# Exploring a minibinder for a MarR family regulator

The target is a bacterial MarR family transcriptional regulator.

Target sequence: MDDESTHEPTLEDFALAISLLVRRIRADAPPELREFSWTQKAVLTRLEKEGAMTSADLARAERIKPQSMSSAIASLVTMGLIERHAHPTDGRQMLIKLSAKGTKLRRTTREAKHAWLAQAITRLNKQEQALLFKAGALIARMVEDERD

Starting minibinder: MRRPREVRIPIRAEMRGRPVIVAFYFDLDGFDEPEFEVYDEGGNLLADEFDDSDLTEDIAVRADAAFIEYLLARRRR

Structure prediction before any mutation:
């Protein structure tokens, strides 16, 4: 019989568990993502979320220096992951958007990124799974309530 | 201001074709992404030479994995 003093998690225990989970999910990142810089990843993520943007809008939204943004965009274009298109109302501006290859990369890596989590959940019994998903909903609500 | 409790995780890597040591500073009391500093192999700080544009996901993932091992060892107590 183990020590009874360990059955109630503290706030510190909860915070540590969340940190472990986030870190473990990140540690299972697909090999394709491993070669990207944090700046390149931020650009792909933003374009996936918000669609076509100018370079200036991207730099502002991500709080990235213009030189680093310019370099990241050039590299991603060379990789075929993003494209430049003429701005519909100002031909001197270029819109940046995900290419078809970039969209596919984001979809496949997102699906693979959760592979460990999905498998880890299947090792839990049904009651534990239900509890875990309810906890996820509570966490999302706590963050959402802070905003609204 | 208070300094948070930090765990230093050194990762051997290559940045801009140079062998370096990337030291990540994880906060035991928080969830933020770690700060990092870059050193040459001799232990000299390469201040302000590198930023997020040089930090690949591979280096970050390796740091996360090492910190996970540290946290798991801490929990076994």
């Amino acid at each position: 019989m183990d020590d009874e003093s360990t059955h109630e998690p503290t706030l510190e225990d909860f915070a540590l568990a969340i940190s472990l989970l986030v870190r473990r999910i990140r540690a299972d990142a697909p090999p394709e993502l491993r070669e990207f810089s944090w700046t390149q990843k931020a650009v792909l993520t933003r374009l996936e979320k918000e669609g076509a943007m100018t370079s200036a809008d991207l730099a502002r939204a991500e709080r990235i220096k213009p030189q680093s943004m310019s370099s990241a965009i050039a590299s991603l274009v060379t990789m075929g992951l993003i494209e430049r298109h003429a701005h519909p109302t100002d031909g001197r501006q270029m819109l940046i958007k995900l290419s078809a290859k970039g969209t596919k990369l984001r979809r496949t890596t997102r699906e693979a990124k959760h592979a460990w989590l999905a498998q880890a959940i299947t090792r839990l019994n049904k009651q534990e799974q239900a509890l875990l998903f309810k906890a996820g909903a509570l966490i999302a609500r706590m963050v959402e309530d802070e905003r609204d | 201001m208070r300094r948070p409790r930090e765990v230093r995780i050194p990762i051997r890597a290559e940045m801009r074709g140079r062998p370096v040591i990337v030291a990540f500073y994880f906060d035991l009391d928080g969830f933020d992404e770690p700060e990092f500093e870059v050193y040459d192999e001799g232990g000299n700080l390469l201040a302000d030479e590198f930023d997020d544009s040089d930090l690949t996901e591979d280096i970050a993932v390796r740091a996360d994995a090492a910190f996970i091992e540290y946290l798991l060892a801490r929990r076994r107590r």

Every structure and outcome here is predicted by computation, and none has been checked experimentally.

## 1. E57D and D58Y

Binder Glu57 forms a salt bridge with target Lys41 and hydrogen-bonds to Phe36 and Trp38, while binder Asp58 pairs with target Arg34. Tighter or looser binding after E57D and D58Y?

Prediction: Much looser, with no reliable placement on the target. Shortening one acid and removing the other may undermine both salt bridges.

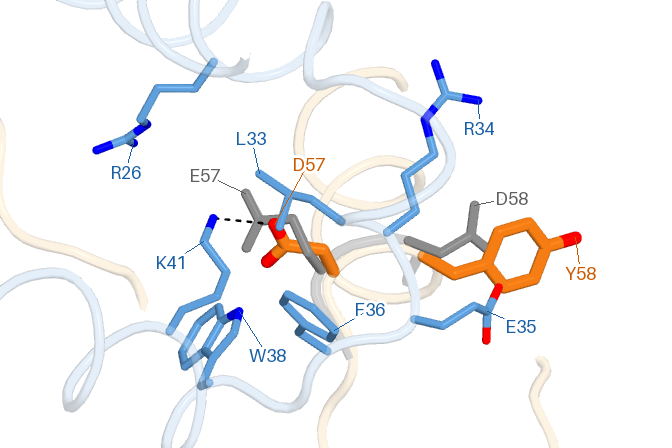
E57D and D58Y near target Arg34, Trp38 and Lys41, with old side chains gray, new ones orange and target residues blue. Each close-up shows one of several predicted models, with close polar atoms joined by dashes; the text counts only contacts that most of the models share.

## 2. I68D

Binder Ile68, in the helix, rests against target Arg23 and Arg24. Would you keep I68D or drop it?

Prediction: Drop it; binding suffers, and the pose becomes uncertain. Arginines have long hydrocarbon stems, which isoleucine probably covers better than aspartate can.

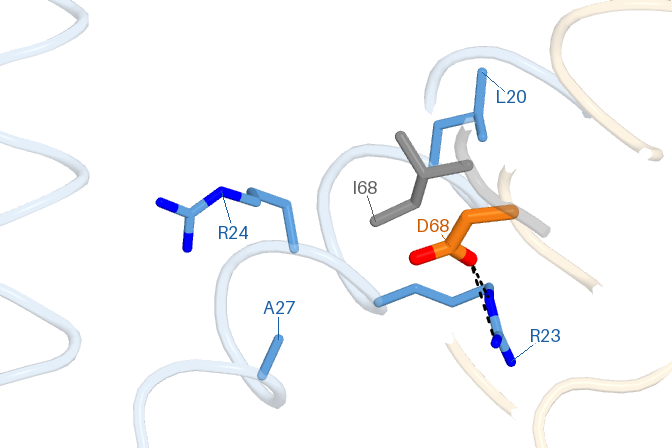
I68D with target Arg23 and Arg24.

## 3. F26I and D64P

Binder Phe26, on a strand, touches target Arg23, and the binder's helical Asp64 forms salt bridges with target Arg23 and Arg26. True or false: the F26I/D64P candidate binds less tightly than the parent sequence.

Prediction: True, far less tightly. No dependable complex emerges. Proline may distort the helix, though the lost aromatic ring could also matter.

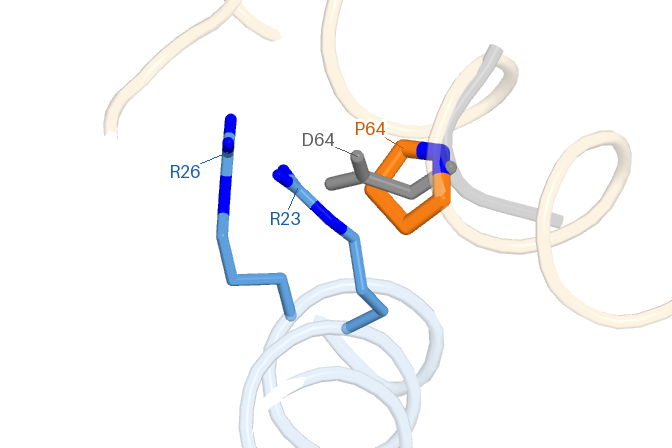
D64P overlaid on the parent's pose, with target Arg23 and Arg26.

## 4. D52N and A60E

Binder Asp52 and Ala60 both touch target Trp38, with Asp52 adding a backbone hydrogen bond. Is binding enhanced by D52N and A60E?

Prediction: No, greatly diminished, with no convincing pose. Glutamate may crowd the tryptophan, but the two substitutions cannot be judged separately.

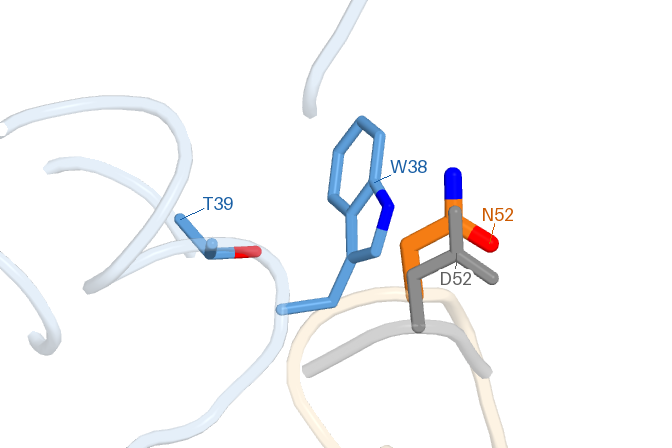
D52N with target Trp38 and Thr39.

## 5. S53L and L55N

In a binder loop, Ser53 hydrogen-bonds to target Thr39, and Leu55 meets target Trp38 through packing and a backbone hydrogen bond. Would S53L and L55N disrupt binding?

Prediction: Yes, severely, leaving the arrangement unresolved. Losing either the hydroxyl near threonine or the nonpolar surface against tryptophan could explain it.

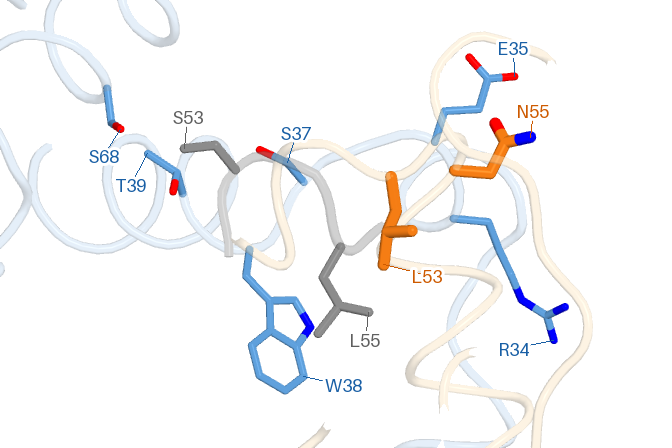
S53L and L55N overlaid on the parent's pose, with target Trp38 and Thr39.

## 6. V61D

Binder Val61, in the helix, touches target Ala27 and Arg34. How does predicted affinity change with V61D?

Prediction: It falls, and the binder has no trustworthy position. A charged group is probably costly in this close packing, even near an arginine.

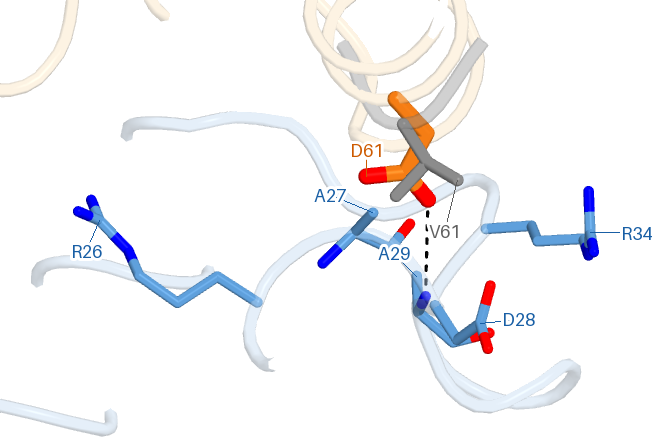
V61D with target Ala27 and Arg34.

## 7. E33K

Binder Glu33, in a loop, forms a salt bridge with target Arg26. Tighter or looser after E33K?

Prediction: Tighter, and this candidate becomes the parent sequence. Lys33 lies against target Trp38, whose ring may suit its long stem and positive charge. Target Arg23 trades a hydrogen bond to the backbone of binder Asp32 for one to Gly30, and loses its salt bridge with binder Asp64.

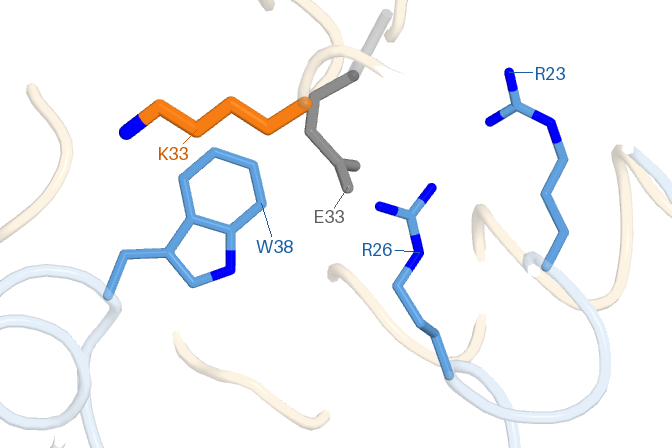
E33K with target Arg23, Arg26 and Trp38.

## 8. L55I and D64L

Binder Leu55 holds target Trp38 through packing and a backbone hydrogen bond, while binder Asp64 now touches target Ala27. Keep L55I and D64L, or drop them?

Prediction: Keep them; binding improves, giving a new parent sequence. Ile55 preserves both interactions, and Leu64 meets target Arg26 and Ala27. Binder Phe31 gains packing with target Arg23 and Arg26, while binder Leu71 leaves target Leu16. Better nonpolar coverage may help, though neither substitution is tested alone.

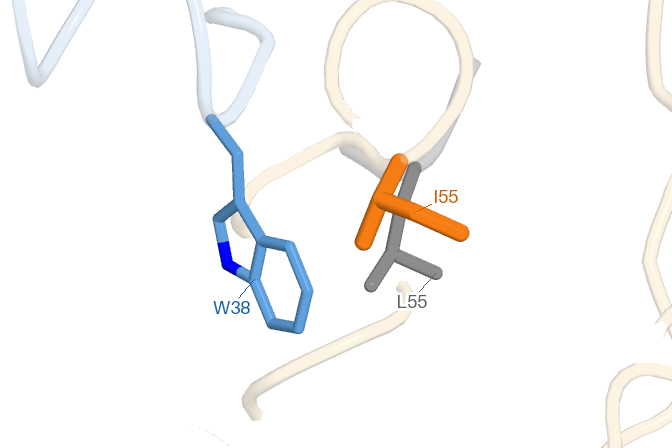
L55I with target Trp38.

## 9. D52P

Binder Asp52 sits against target Trp38, their backbones hydrogen-bonded. True or false: D52P binds less tightly than the parent sequence.

Prediction: True. Pro52 retains both interactions, but binder Glu57 loses a backbone hydrogen bond to target Arg34. Aspartate may support a loop shape that positions the nearby helix.

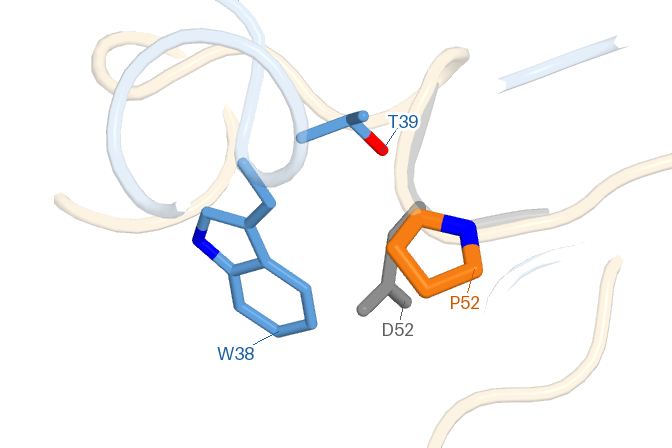
D52P with target Trp38 and Thr39.

## 10. D27Y and T56R

The backbone of binder Asp27 hydrogen-bonds to target Arg23, and binder Thr56 touches target Glu35. Do D27Y and T56R enhance binding?

Prediction: No, it is sharply diminished. Tyr27 keeps the hydrogen bond and Arg56 forms a salt bridge with target Glu35, but binder Phe31 loses packing against target Arg23 and Arg26. That loss may outweigh the new charge pair.

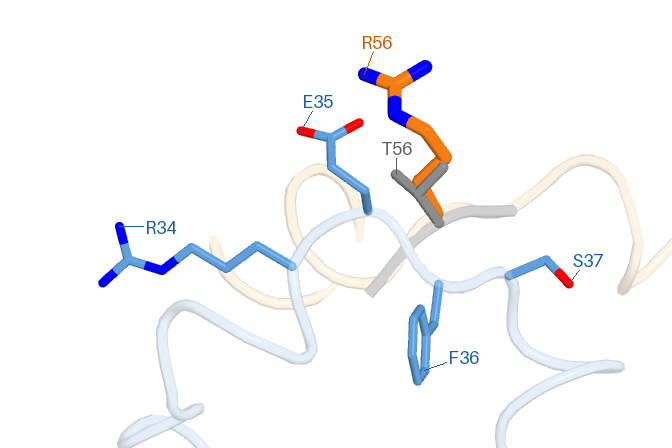
T56R with target Glu35 and its neighbors.

## 11. E57K

Binder Glu57 touches target Leu33 and Arg34, makes backbone hydrogen bonds with Arg34 and Phe36, and pairs with Lys41. Would E57K disrupt binding?

Prediction: Yes, badly, and no credible pose remains. Reversing the charge likely turns attraction to target Lys41 into repulsion. The earlier aspartate candidate suggests length could matter too, although it carries a second substitution.

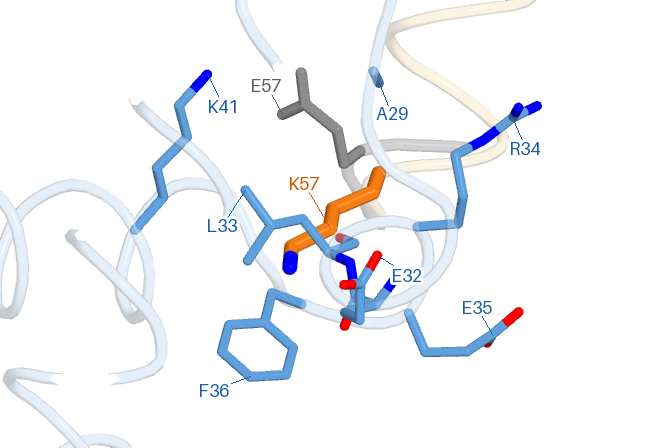
E57K overlaid on the parent's pose, with target Arg34, Phe36 and Lys41.

## 12. F31Y and D52V

Binder Phe31 nestles among target Ser19, Val22, Arg23 and Arg26, its backbone hydrogen-bonding to Arg26. Binder Asp52 adjoins target Trp38. What happens to predicted affinity with F31Y and D52V?

Prediction: It falls steeply, and the binder's placement is uncertain. The added hydroxyl may fit poorly, or valine may disturb the loop at position 52.

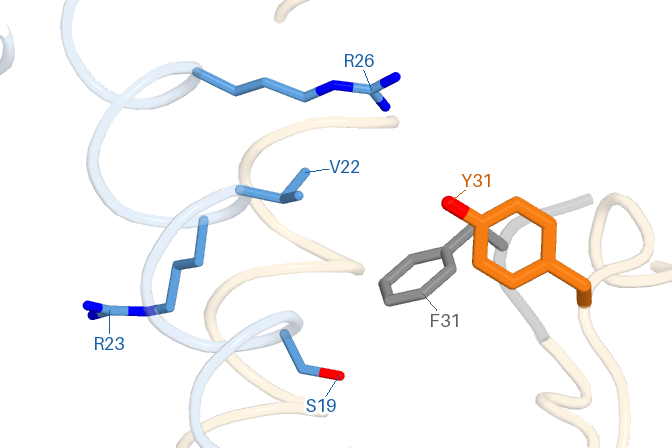
F31Y with target Ser19, Val22, Arg23 and Arg26.

## 13. D52Q and L71F

Binder Asp52 has its backbone hydrogen bond to target Trp38, and binder Leu71 touches target Leu20. Tighter or looser after D52Q and L71F?

Prediction: Looser. Gln52 touches target Trp38 and Ile64 but lacks that bond, while Phe71 reaches target Leu16 and Leu20. New contacts include a salt bridge from binder Arg5 to target Glu12, but binder Phe31 and Ile68 both lose packing with target Arg23. The gains apparently fail to offset the losses.

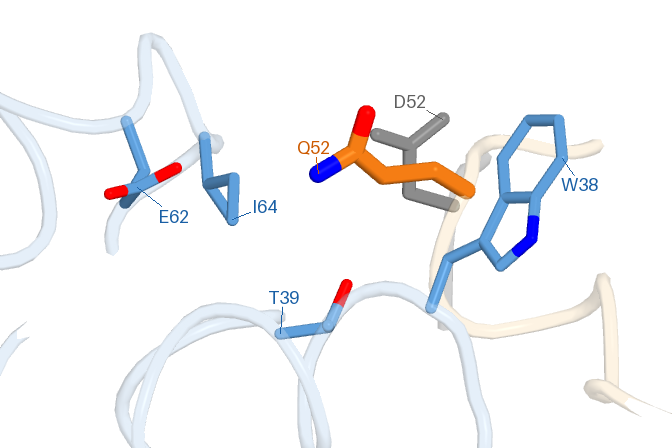
D52Q with target Trp38 and Ile64.

## 14. F67Y

Binder Phe67, in the helix, lies against target Arg23. Would you keep F67Y or drop it?

Prediction: Drop it; binding suffers. Tyr67 keeps the packing and adds a hydrogen bond to target Arg23, but binder Asp27 loses its own bond to that arginine. Binder Phe31 also lets go of target Arg26. The hydroxyl may compete with a better network.

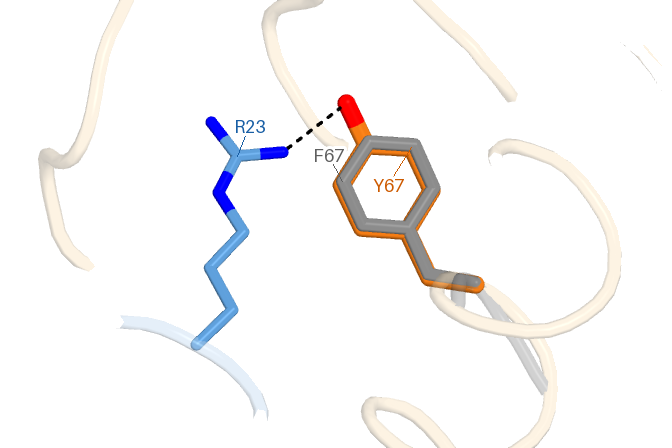
F67Y with target Arg23.

## 15. D58S and L64Q

Binder Asp58 engages target Arg34 through packing, a backbone hydrogen bond and a salt bridge. Binder Leu64 touches target Arg26 and Ala27. True or false: the D58S/L64Q candidate binds less tightly than the parent sequence.

Prediction: False; it binds more tightly and becomes the parent sequence. Ser58 keeps everything but the salt bridge, and Gln64 retains only target Ala27. Binder Val61 gains contact with target Ala29, while binder Phe31 loses its hydrogen bond to target Arg26. These contacts do not readily explain the improvement.

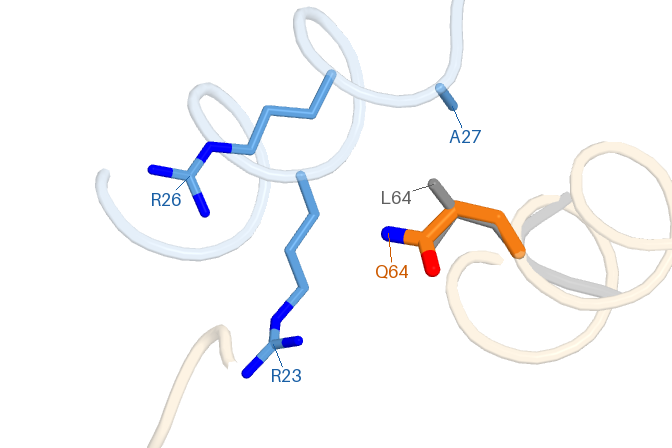
L64Q with target Arg23, Arg26 and Ala27.

## 16. D52P and V61D

Binder Asp52 still touches and hydrogen-bonds to target Trp38, and binder Val61 meets target Ala29. Is binding enhanced by D52P and V61D?

Prediction: No, diminished. Both new residues preserve the contacts, leaving the cause unclear, though each substitution also fares worse alone in an earlier parent sequence.

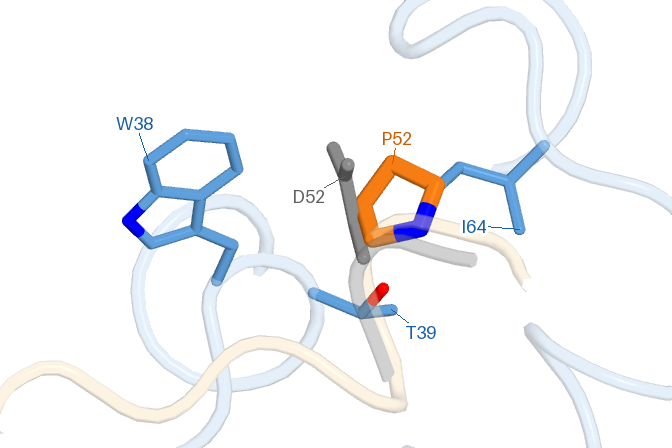
D52P with target Trp38, Thr39 and Ile64.

## 17. D52P and A65D

Binder Asp52 has the same hold on target Trp38, while Ala65, in the binder's helix, has no consistent target partner. Would D52P and A65D disrupt binding?

Prediction: Yes, severely. The pose shifts, and Pro52 touches target Trp38 without the backbone bond. Binder Asp65 and Glu57 gain salt bridges with target Arg23 and Arg26, respectively. Binder Phe31 slides from target Ser19 and Val22 to Ala15 and Ile18. The new charge pairs may favor a poorer overall fit.

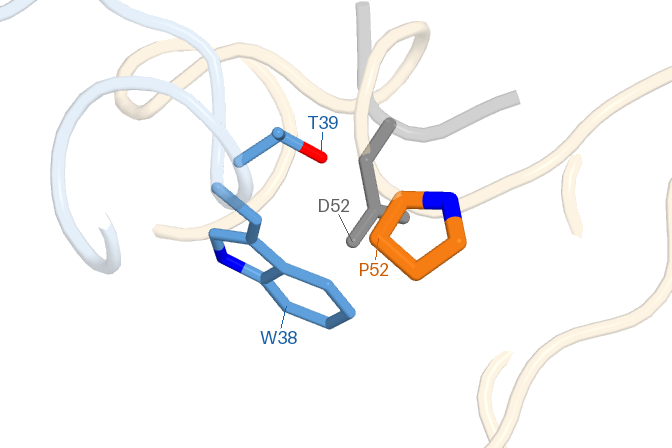
D52P with target Trp38 and Thr39.

## The final design

Candidate 15 is the best overall, carrying E33K, L55I, D58S and D64Q relative to the start. Its predicted binding is far better, and its interface is modelled with confidence.

Final sequence: MRRPREVRIPIRAEMRGRPVIVAFYFDLDGFDKPEFEVYDEGGNLLADEFDDSDITESIAVRAQAAFIEYLLARRRR

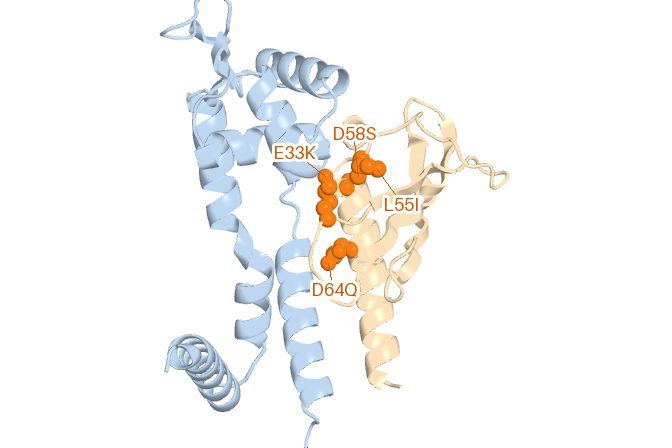
The final complex, with the target pale blue, the binder pale orange and side chains that differ from the start as orange spheres.

## What this target wants

The predictions favor surrounding target Trp38 with nonpolar surfaces, supplied by binder Phe24, Pro34, Phe36, Ile55, Ala60 and the stem of Lys33. Binder Asp52 and Ile55 add backbone hydrogen bonds to it, and Ser53 offers a hydroxyl to target Thr39. Every candidate replacing binder Asp52 fares worse, although only proline is tested alone.

They also favor binder Glu57 opposite target Lys41 and nonpolar Val61 beside target Ala29. Around target Arg23, the preferred binder side chains are Phe31, Phe67 and Ile68, while Leu71 and Leu72 cover target Leu20. Binder positions 58 and 64 accommodate neutral serine and glutamine, introduced together.

The predictions discourage lysine at binder position 57, aspartate at 61 or 68, tyrosine at 67 and proline at 52. Above all, they favor preserving packing and backbone hydrogen bonds over adding salt bridges, even on this arginine-rich surface.